# Minibinder design against XisI: the site around a loop phenylalanine

A phenylalanine sits in a loop of the cyanobacterial protein XisI, followed by a histidine and a proline. Together with a histidine-bearing helix and a second stretch rich in acidic residues, it formed the site for a 65-residue minibinder.

Target sequence: METFTGVTNCSTALLQILKNYCNILNRHKNNSINNTVISKIIVSDDKTRYLVIREGWKDTQRIHSLIFDAEIRNNKIWLHHDGLDYGITEELLAAGIPKEQIVLAFHPPHIRQHTGYGIS

Starting binder: MEELLRRLRKVIKKLEKKAKTDPGLDKKKYHNYKQIAEYYFEHPENPEPAQVRMLIRDSERLLAQ

Modelled complex:
């Protein structure tokens, strides 16, 4: 539980969660000379778009994939892509972000009404 | 992905059975989860594995209530 519970700050909550996720993923990669794969956070200049990219080499296999894509828009977090193992939503809720401020944009609009999260 | 969808179908079927026999089950949640699951079954190429896992977990939590 964060020490700043009750404060709605989408950017801060999102960044903290993504940094922790990347730290965990990247901790184990440093033990292999044939594996240069890392996960990186990319933030847009206006700080409204947050990506996680996994990239590198696993022996001769090129790894380059989008793991996560969120947009902060109209004081809501729009999840365009959520490839974390169980998604990010429970961690966002635990950080104090209410459900109506989280839009599961990876669902078509007519499915969003069934999720309990924000529709738009 | 096929294994996750198989697990999802299994838990949705358990919820369906419980919805017929347990008046305490939250039927609004059951209906909502079923709608999302049917979307995934019809378009299995659309969800990421994490989304299917989330629905399985939410469905299992509902089943356990």

Nothing here was measured: all structures and binding outcomes are computational predictions.

The starting binder laid helix 2 against the target's H107, P108, I111, H114 and T115. A loop reached target H81, and helix 3 met target G83, D85, Y86, E90 and the phenylalanine, F106. Residues numbered 80 and above always belong to the target, and lower numbers to the binder. Each design was made from the baseline, the best design up to that point, and compared with it.

## 1. Q35->N, E48->D and R57->Q

These mutations made the binder less likely to bind, by the model, and were dropped. Q35 had packed on target H114, loop residue E48 on H81, and R57 on Y86 and E90, forming a salt bridge with the latter. No reliable pose emerged. Shorter reach and the missing positive charge were plausible causes, but could not be separated.

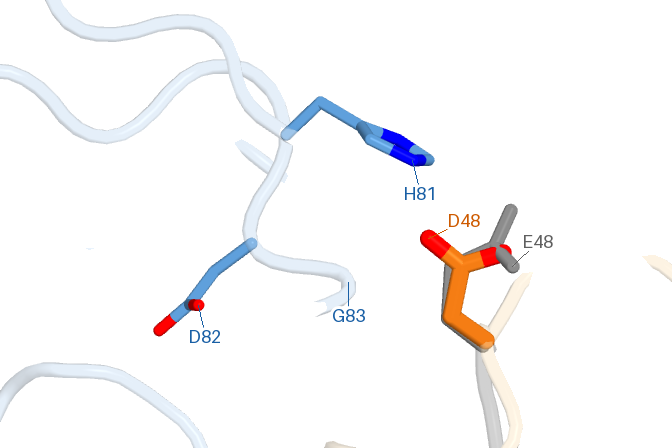
E48->D near target H81, D82 and G83, with the old side chain gray, the new one orange and target residues blue, as in all close-ups. Only one of the repeated predictions is pictured each time, with dashes for its possible hydrogen bonds; a bond that most other predictions lack is treated as absent in the text.

## 2. A50->D

Aspartate at position 50 lowered the predicted likelihood of binding, so alanine stayed. Its methyl group, on helix 3, had rested against target G83, whereas the mutant could not be placed with confidence. A larger, charged group may have fitted poorly against this stretch, which includes the acidic D82 and D85.

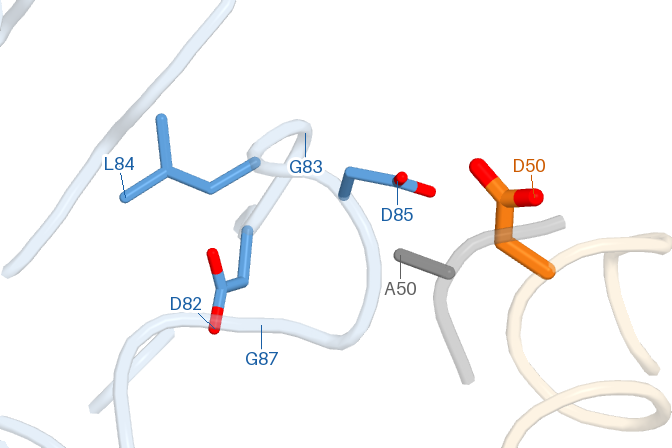
A50->D beside target D82, G83, L84, D85 and G87.

## 3. N32->D and E48->Q

The model rated this pair more likely to bind, and it became the baseline. D32 on helix 2 kept the asparagine's hydrogen bond and packing with target H114, and Q48 packed on H81 as glutamate had. R53 and R57 stopped packing on target Y86.

The contacts did not explain the gain. A carboxylate may be a better partner for H114, or removing a charge near target D82 may have helped.

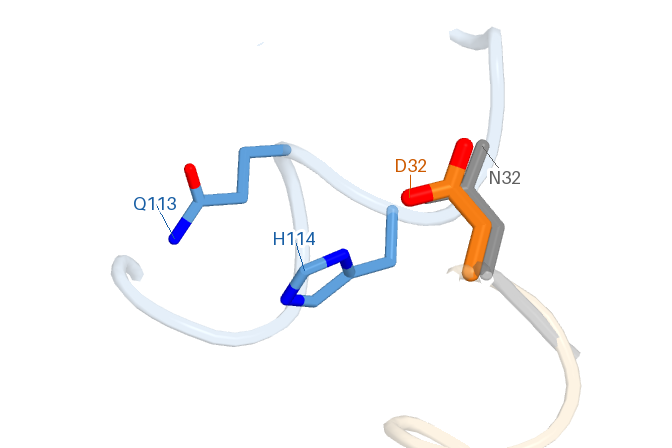
N32->D next to target Q113 and H114.

## 4. I36->S and Q51->N

With these two mutations, binding was predicted to be far less likely, and neither was kept. I36 on helix 2 had packed on target H114 and T115. Q51 on helix 3 had packed on F106 and hydrogen-bonded to the D82 backbone. The design had no dependable pose, perhaps because smaller polar side chains left one or both spots underfilled.

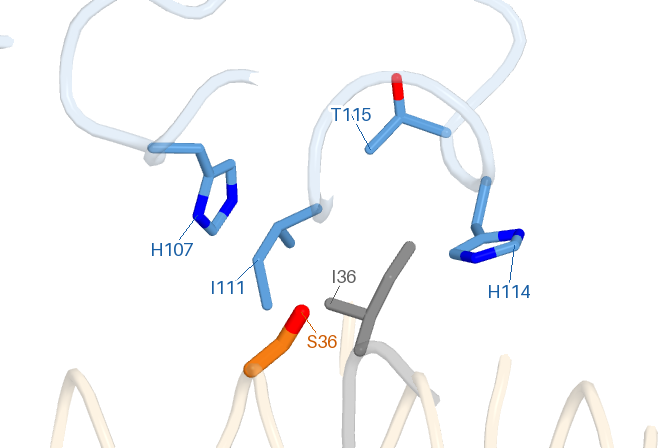
I36->S among target H107, I111, H114 and T115.

## 5. A50->L

Leucine left the design less likely to bind, by the model, and was discarded. In this baseline A50 only grazed target D82 and L84 through G87, while L50 packed on Y86. The added contact brought no benefit. Since aspartate had also fared worse, limited room seemed a better explanation than charge alone.

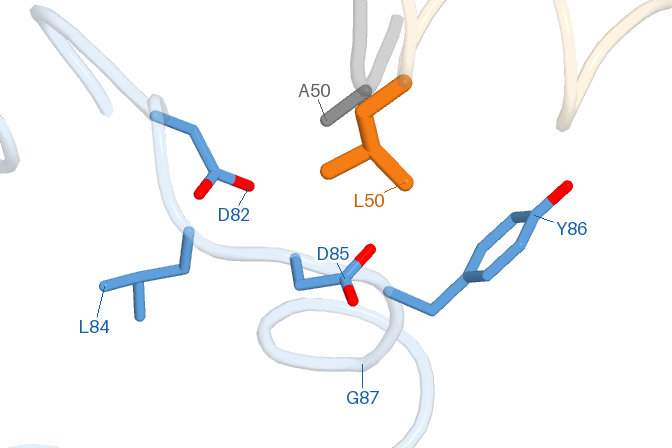
A50->L beside target D82, L84, D85, Y86 and G87.

## 6. P49->A

This mutation raised the predicted chance of binding and was carried forward. Neither residue made steady contact with the target, so the contacts offered no explanation. Position 49 lies at the start of helix 3, between interface residues Q48 and A50, and removing proline's backbone constraint may have let them settle more favorably.

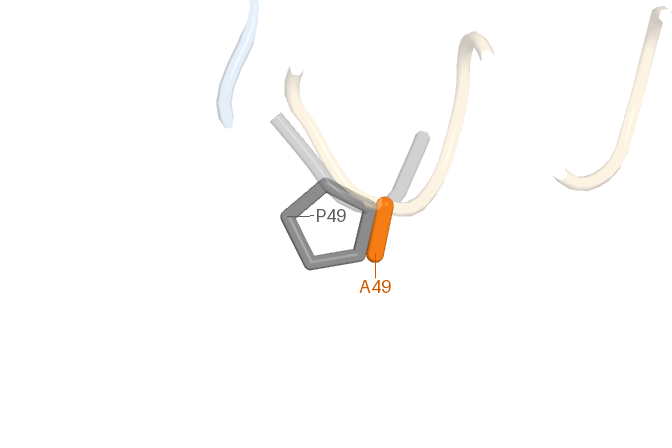
P49->A, with no target residue close enough to be drawn.

## 7. Q51->Y

Tyrosine made the binder more likely to bind, by the model, giving a new baseline. Glutamine had packed on target F106, and the ring extended that packing to L104 and H107. Elsewhere, I36 gained packing on target I111, P47 packed on H81, and N46 hydrogen-bonded to the F106 backbone. A broad, flat side chain appeared to suit this largely hydrophobic patch and to help seat the neighboring binder loop.

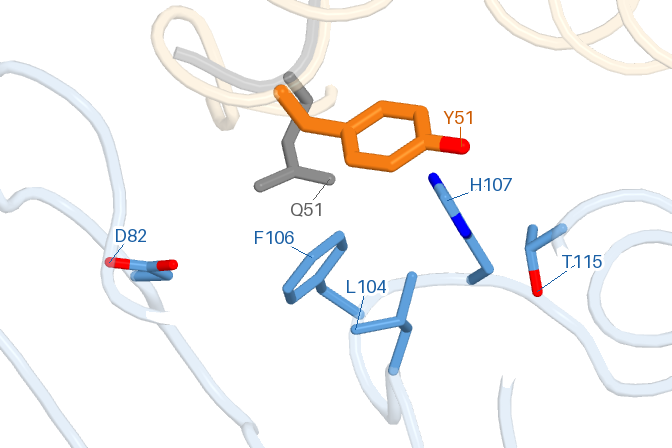
Q51->Y among target D82, L104, F106, H107 and T115.

## 8. Y51->T

Predicted binding became far less likely with threonine, and Y51 was retained. T51 still packed on target F106 but no longer on L104 or H107. The binder loop also lost the N46 and Q48 hydrogen bonds to the target backbone, along with P47's packing on H81. A short, branched side chain apparently could not replace the ring's reach and surface.

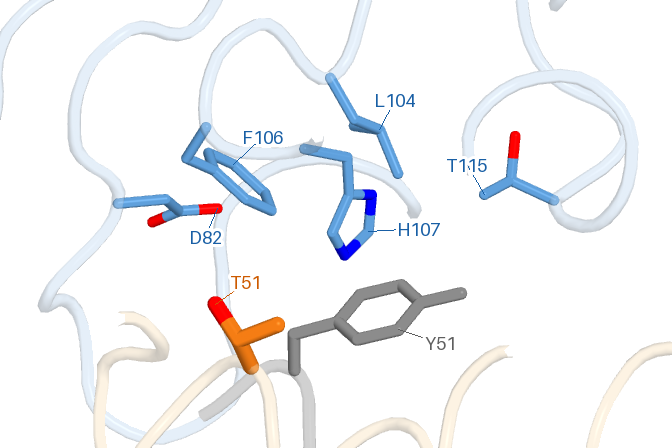
Y51->T among target D82, L104, F106, H107 and T115.

## 9. Y40->M, Q48->P and Y51->R

The model judged this combination less likely to bind, leaving the baseline unchanged. Y40 on helix 2 had hydrogen-bonded to and packed on target H107, which methionine hardly reached. P48 kept packing on F106 but lost glutamine's contacts with H81 and the D82 backbone.

R51 hydrogen-bonded to target T89 and stayed on F106, giving up L104 and H107. The N46 and P47 contacts also vanished. Any of these losses could have outweighed the new bond.

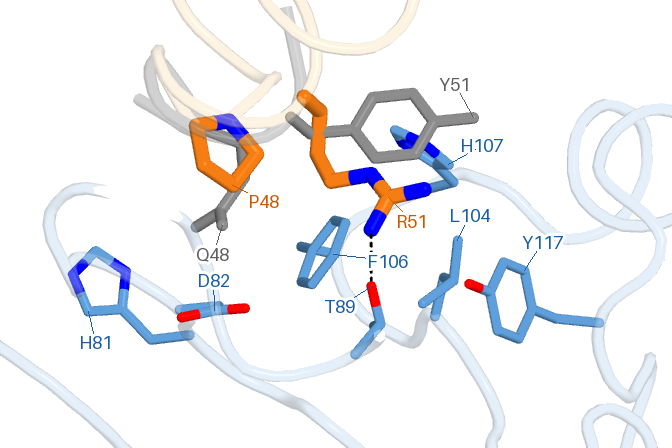
Y51->R and Q48->P near target H81, D82, T89, L104, F106 and H107.

## 10. Q35->M, H43->F and Y51->H

Together these mutations were more likely to bind, by the model, and all entered the baseline. M35 packed on target H114 as glutamine had, and loop position 43 had no steady target contact before or after. H51 kept a ring against F106, trading L104 and H107 for packing and a hydrogen bond with D82.

Y39 gained a hydrogen bond to the target F106 backbone, and Q48 packed on G83. The N46 bond, the P47 contact and I36's packing on I111 were lost. Histidine's polar ring plausibly suited a spot between an aspartate and a phenylalanine, though no mutation could be credited alone.

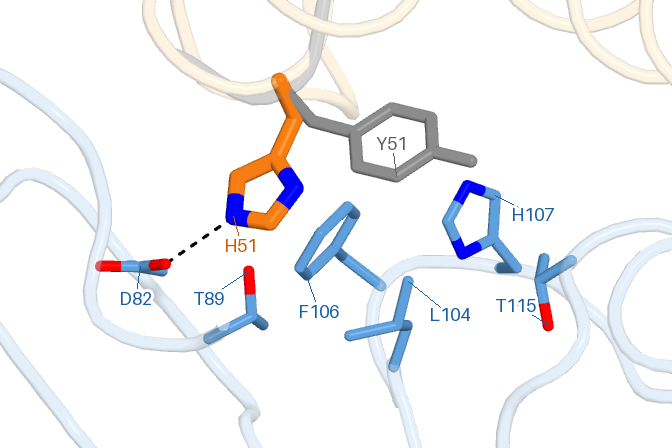
Y51->H among target D82, T89, L104, F106, H107 and T115.

## 11. N46->G, Q48->H and R57->Q

This set reduced the modelled likelihood of binding and was not adopted. Position 46 only brushed target F106 with either residue. H48 preserved the H81 and D82 contacts, including the backbone hydrogen bond, and exchanged G83 for F106. Q57 lost the salt bridge with target E90, and Y39 lost its backbone bond. The missing charge pair was a reasonable suspect, as was a more flexible loop.

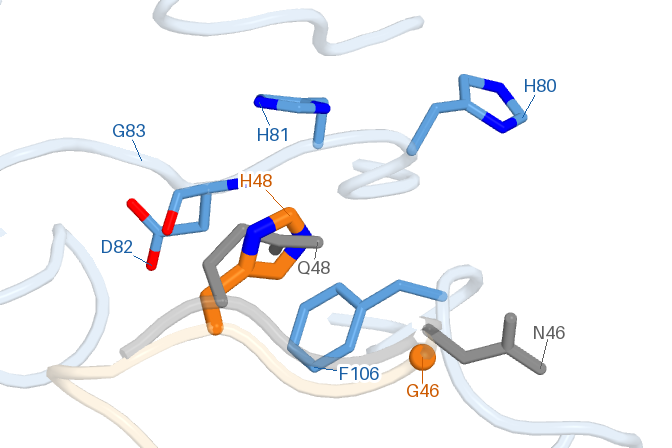
Q48->H and N46->G near target H80, H81, D82, G83 and F106.

## 12. Q48->F

Phenylalanine was about as likely to bind as the baseline, by the model, so Q48 remained. F48 packed on target H81, D82 and F106, giving up G83 and the hydrogen bond to the D82 backbone. M54 gained packing on target E90. The new packing may have offset the lost bond, which was evidently not essential in the model.

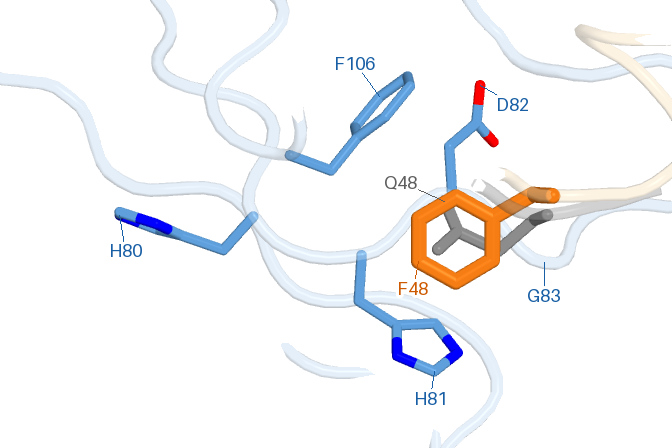
Q48->F near target H80, H81, D82, G83 and F106.

## 13. I36->N and H51->K

The predicted chance of binding fell sharply with this pair, which was set aside. No trustworthy pose remained. The mutations removed the isoleucine that packed on target H114 and T115 and the ring that engaged D82 and F106. Lysine could in principle pair with D82, but offers no flat face for F106. As in design 4, both positions changed together, so their effects were entangled.

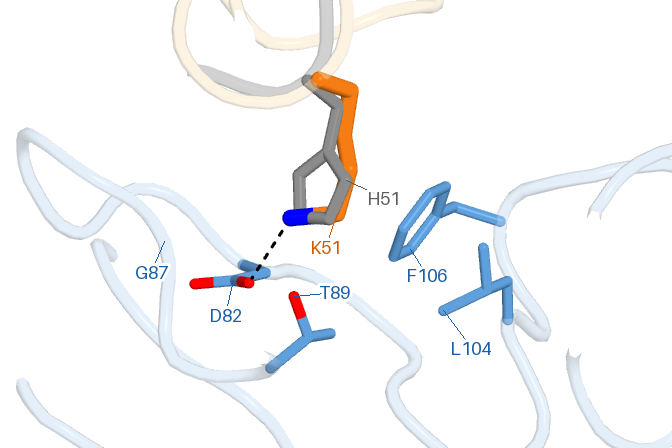
H51->K near target D82, G87, T89, L104 and F106.

## 14. Y39->D, N46->W and Q48->I

By the model, this design was less likely to bind, and the baseline stood. Y39 on helix 2 had packed on target H107, P108 and I111 and hydrogen-bonded to the F106 backbone. D39 kept P108 and I111 and hydrogen-bonded to H107 instead. W46 found no steady partner, and I48 packed only on F106, leaving H81, D82 and G83. Thinner coverage at position 39 or 48 may have been responsible.

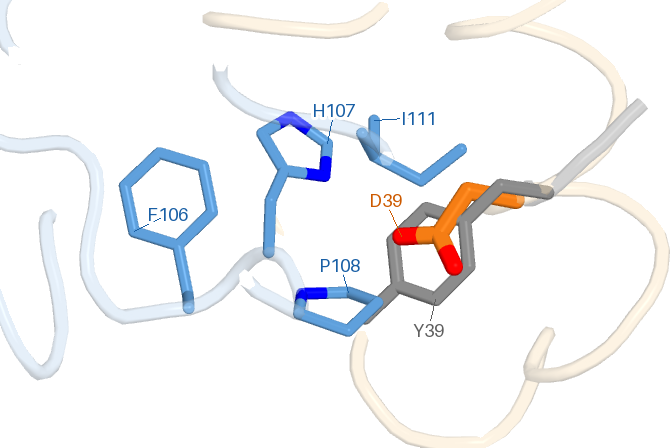
Y39->D against target F106, H107, P108 and I111.

## 15. D32->G, Y39->L and Q48->L

These substitutions were far less likely to bind, by the model, and none was retained. The pose was too uncertain to read. The baseline side chains had hydrogen-bonded to target H114 and the backbones of F106 and D82, respectively, which none of the replacements could do. Glycine may also have weakened helix 2.

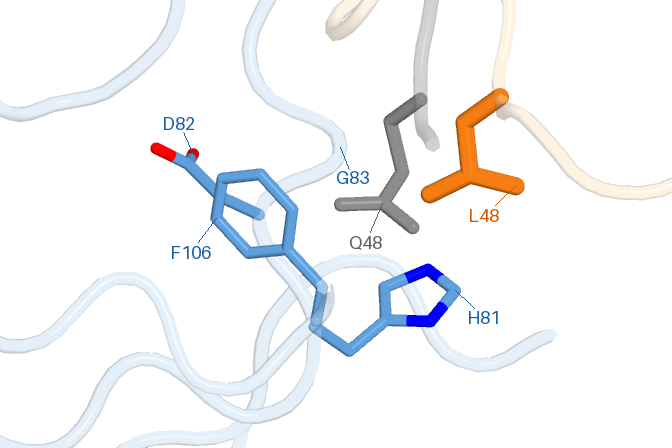
Q48->L near target H81, D82, G83 and F106.

## 16. D32->Q, Y39->N and A50->K

The model found this trio much less likely to bind, so it was abandoned. No convincing pose was obtained. Glutamine removed the charge beside target H114, asparagine removed the ring over H107, P108 and I111, and lysine placed a long chain where A50 now packed on Y86. Crowding at position 50 would fit the earlier designs, but was not isolated here.

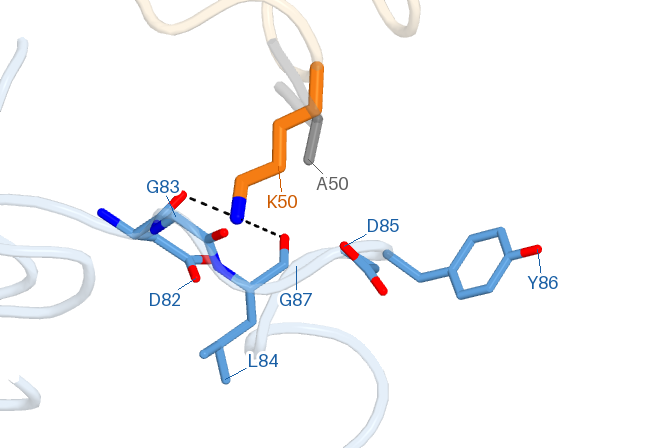
A50->K beside target D82, G83, L84, D85, Y86 and G87.

## 17. D32->N and Q48->E

Restoring these starting residues made predicted binding less likely, and D32 and Q48 stayed. N32 maintained the same contacts with target H114. E48 kept the H81 and D82 contacts, added a hydrogen bond to H81 and exchanged G83 for F106, while Y39 lost its bond to the F106 backbone. The result mirrored design 3, suggesting that charge placement mattered, without showing at which position.

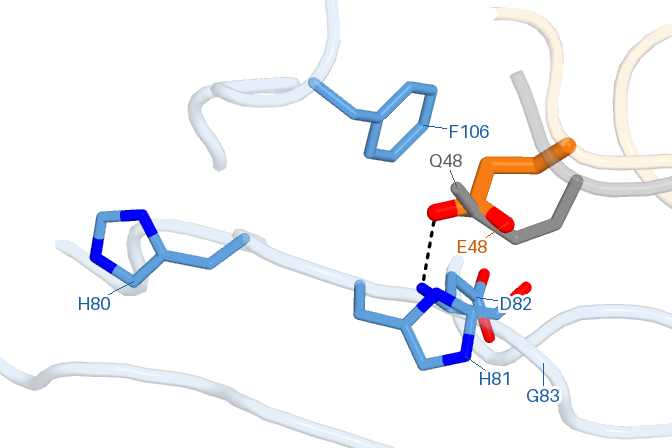
Q48->E near target H80, H81, D82, G83 and F106.

## 18. D32->N, Q48->E and A50->Q

This design was far less likely to bind, by the model, and was not kept. N32 still held target H114, but E48 scarcely touched H81. Q50 replaced alanine's packing on Y86 with a hydrogen bond to the D82 backbone. H51 lost its hold on D82, and Y39 its bond to F106. Only A50->Q distinguished this design from design 17, so the larger side chain probably deepened the loss by displacing its neighbors.

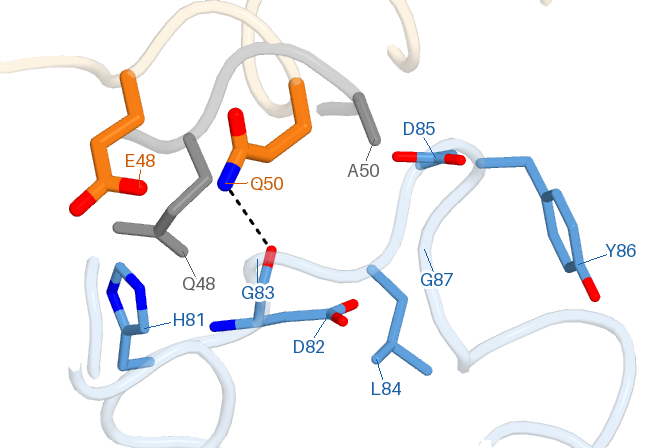
A50->Q and Q48->E near target H81, D82, G83, D85 and Y86.

## What the target wants from a binder

Design 10 was the best overall. It differed from the start by N32->D, Q35->M, H43->F, E48->Q, P49->A and Q51->H. The model placed it confidently and rated it far more likely to bind than the starting binder.

Final binder: MEELLRRLRKVIKKLEKKAKTDPGLDKKKYHDYKMIAEYYFEFPENPQAAHVRMLIRDSERLLAQ

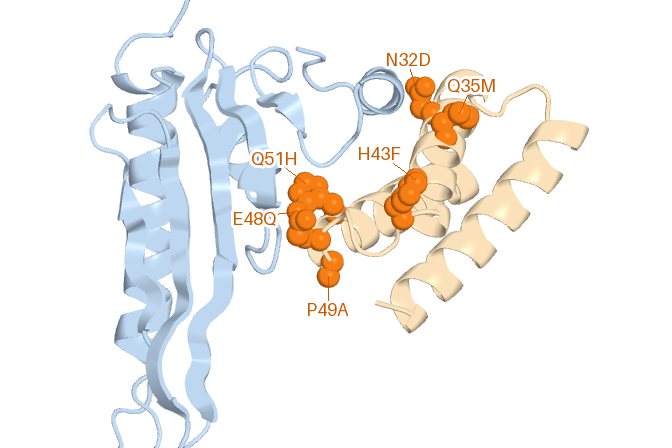
The final complex, with the target pale blue, the binder pale orange and side chains that differ from the start as orange spheres.

The predictions favored a ring at binder position 51 against target F106: tyrosine on its own evidence, or histidine, which also bonded to D82, as part of a combination. They favored a small residue at 50, where every larger replacement came in a poorer design, and alanine over proline at 49. At 48, glutamine and phenylalanine served about equally against target H81 and D82.

On helix 2, the favored design placed acidic D32 and nonpolar M35 against target H114, hydrophobic I36 against H114 and T115, and the tyrosines Y39 and Y40 around H107, with Y39 also covering P108 and I111. On helix 3, R53 bonded to the target D85 backbone and positively charged R57 paired with E90. These positions were changed only in combinations, or not at all for R53, so their individual importance remained uncertain.

The predictions argued most clearly against bulk at 50 and a short side chain at 51. More tentatively, they disfavored small polar residues at 36, losing the ring at 39 or the charge at 57, and pairing N32 with E48.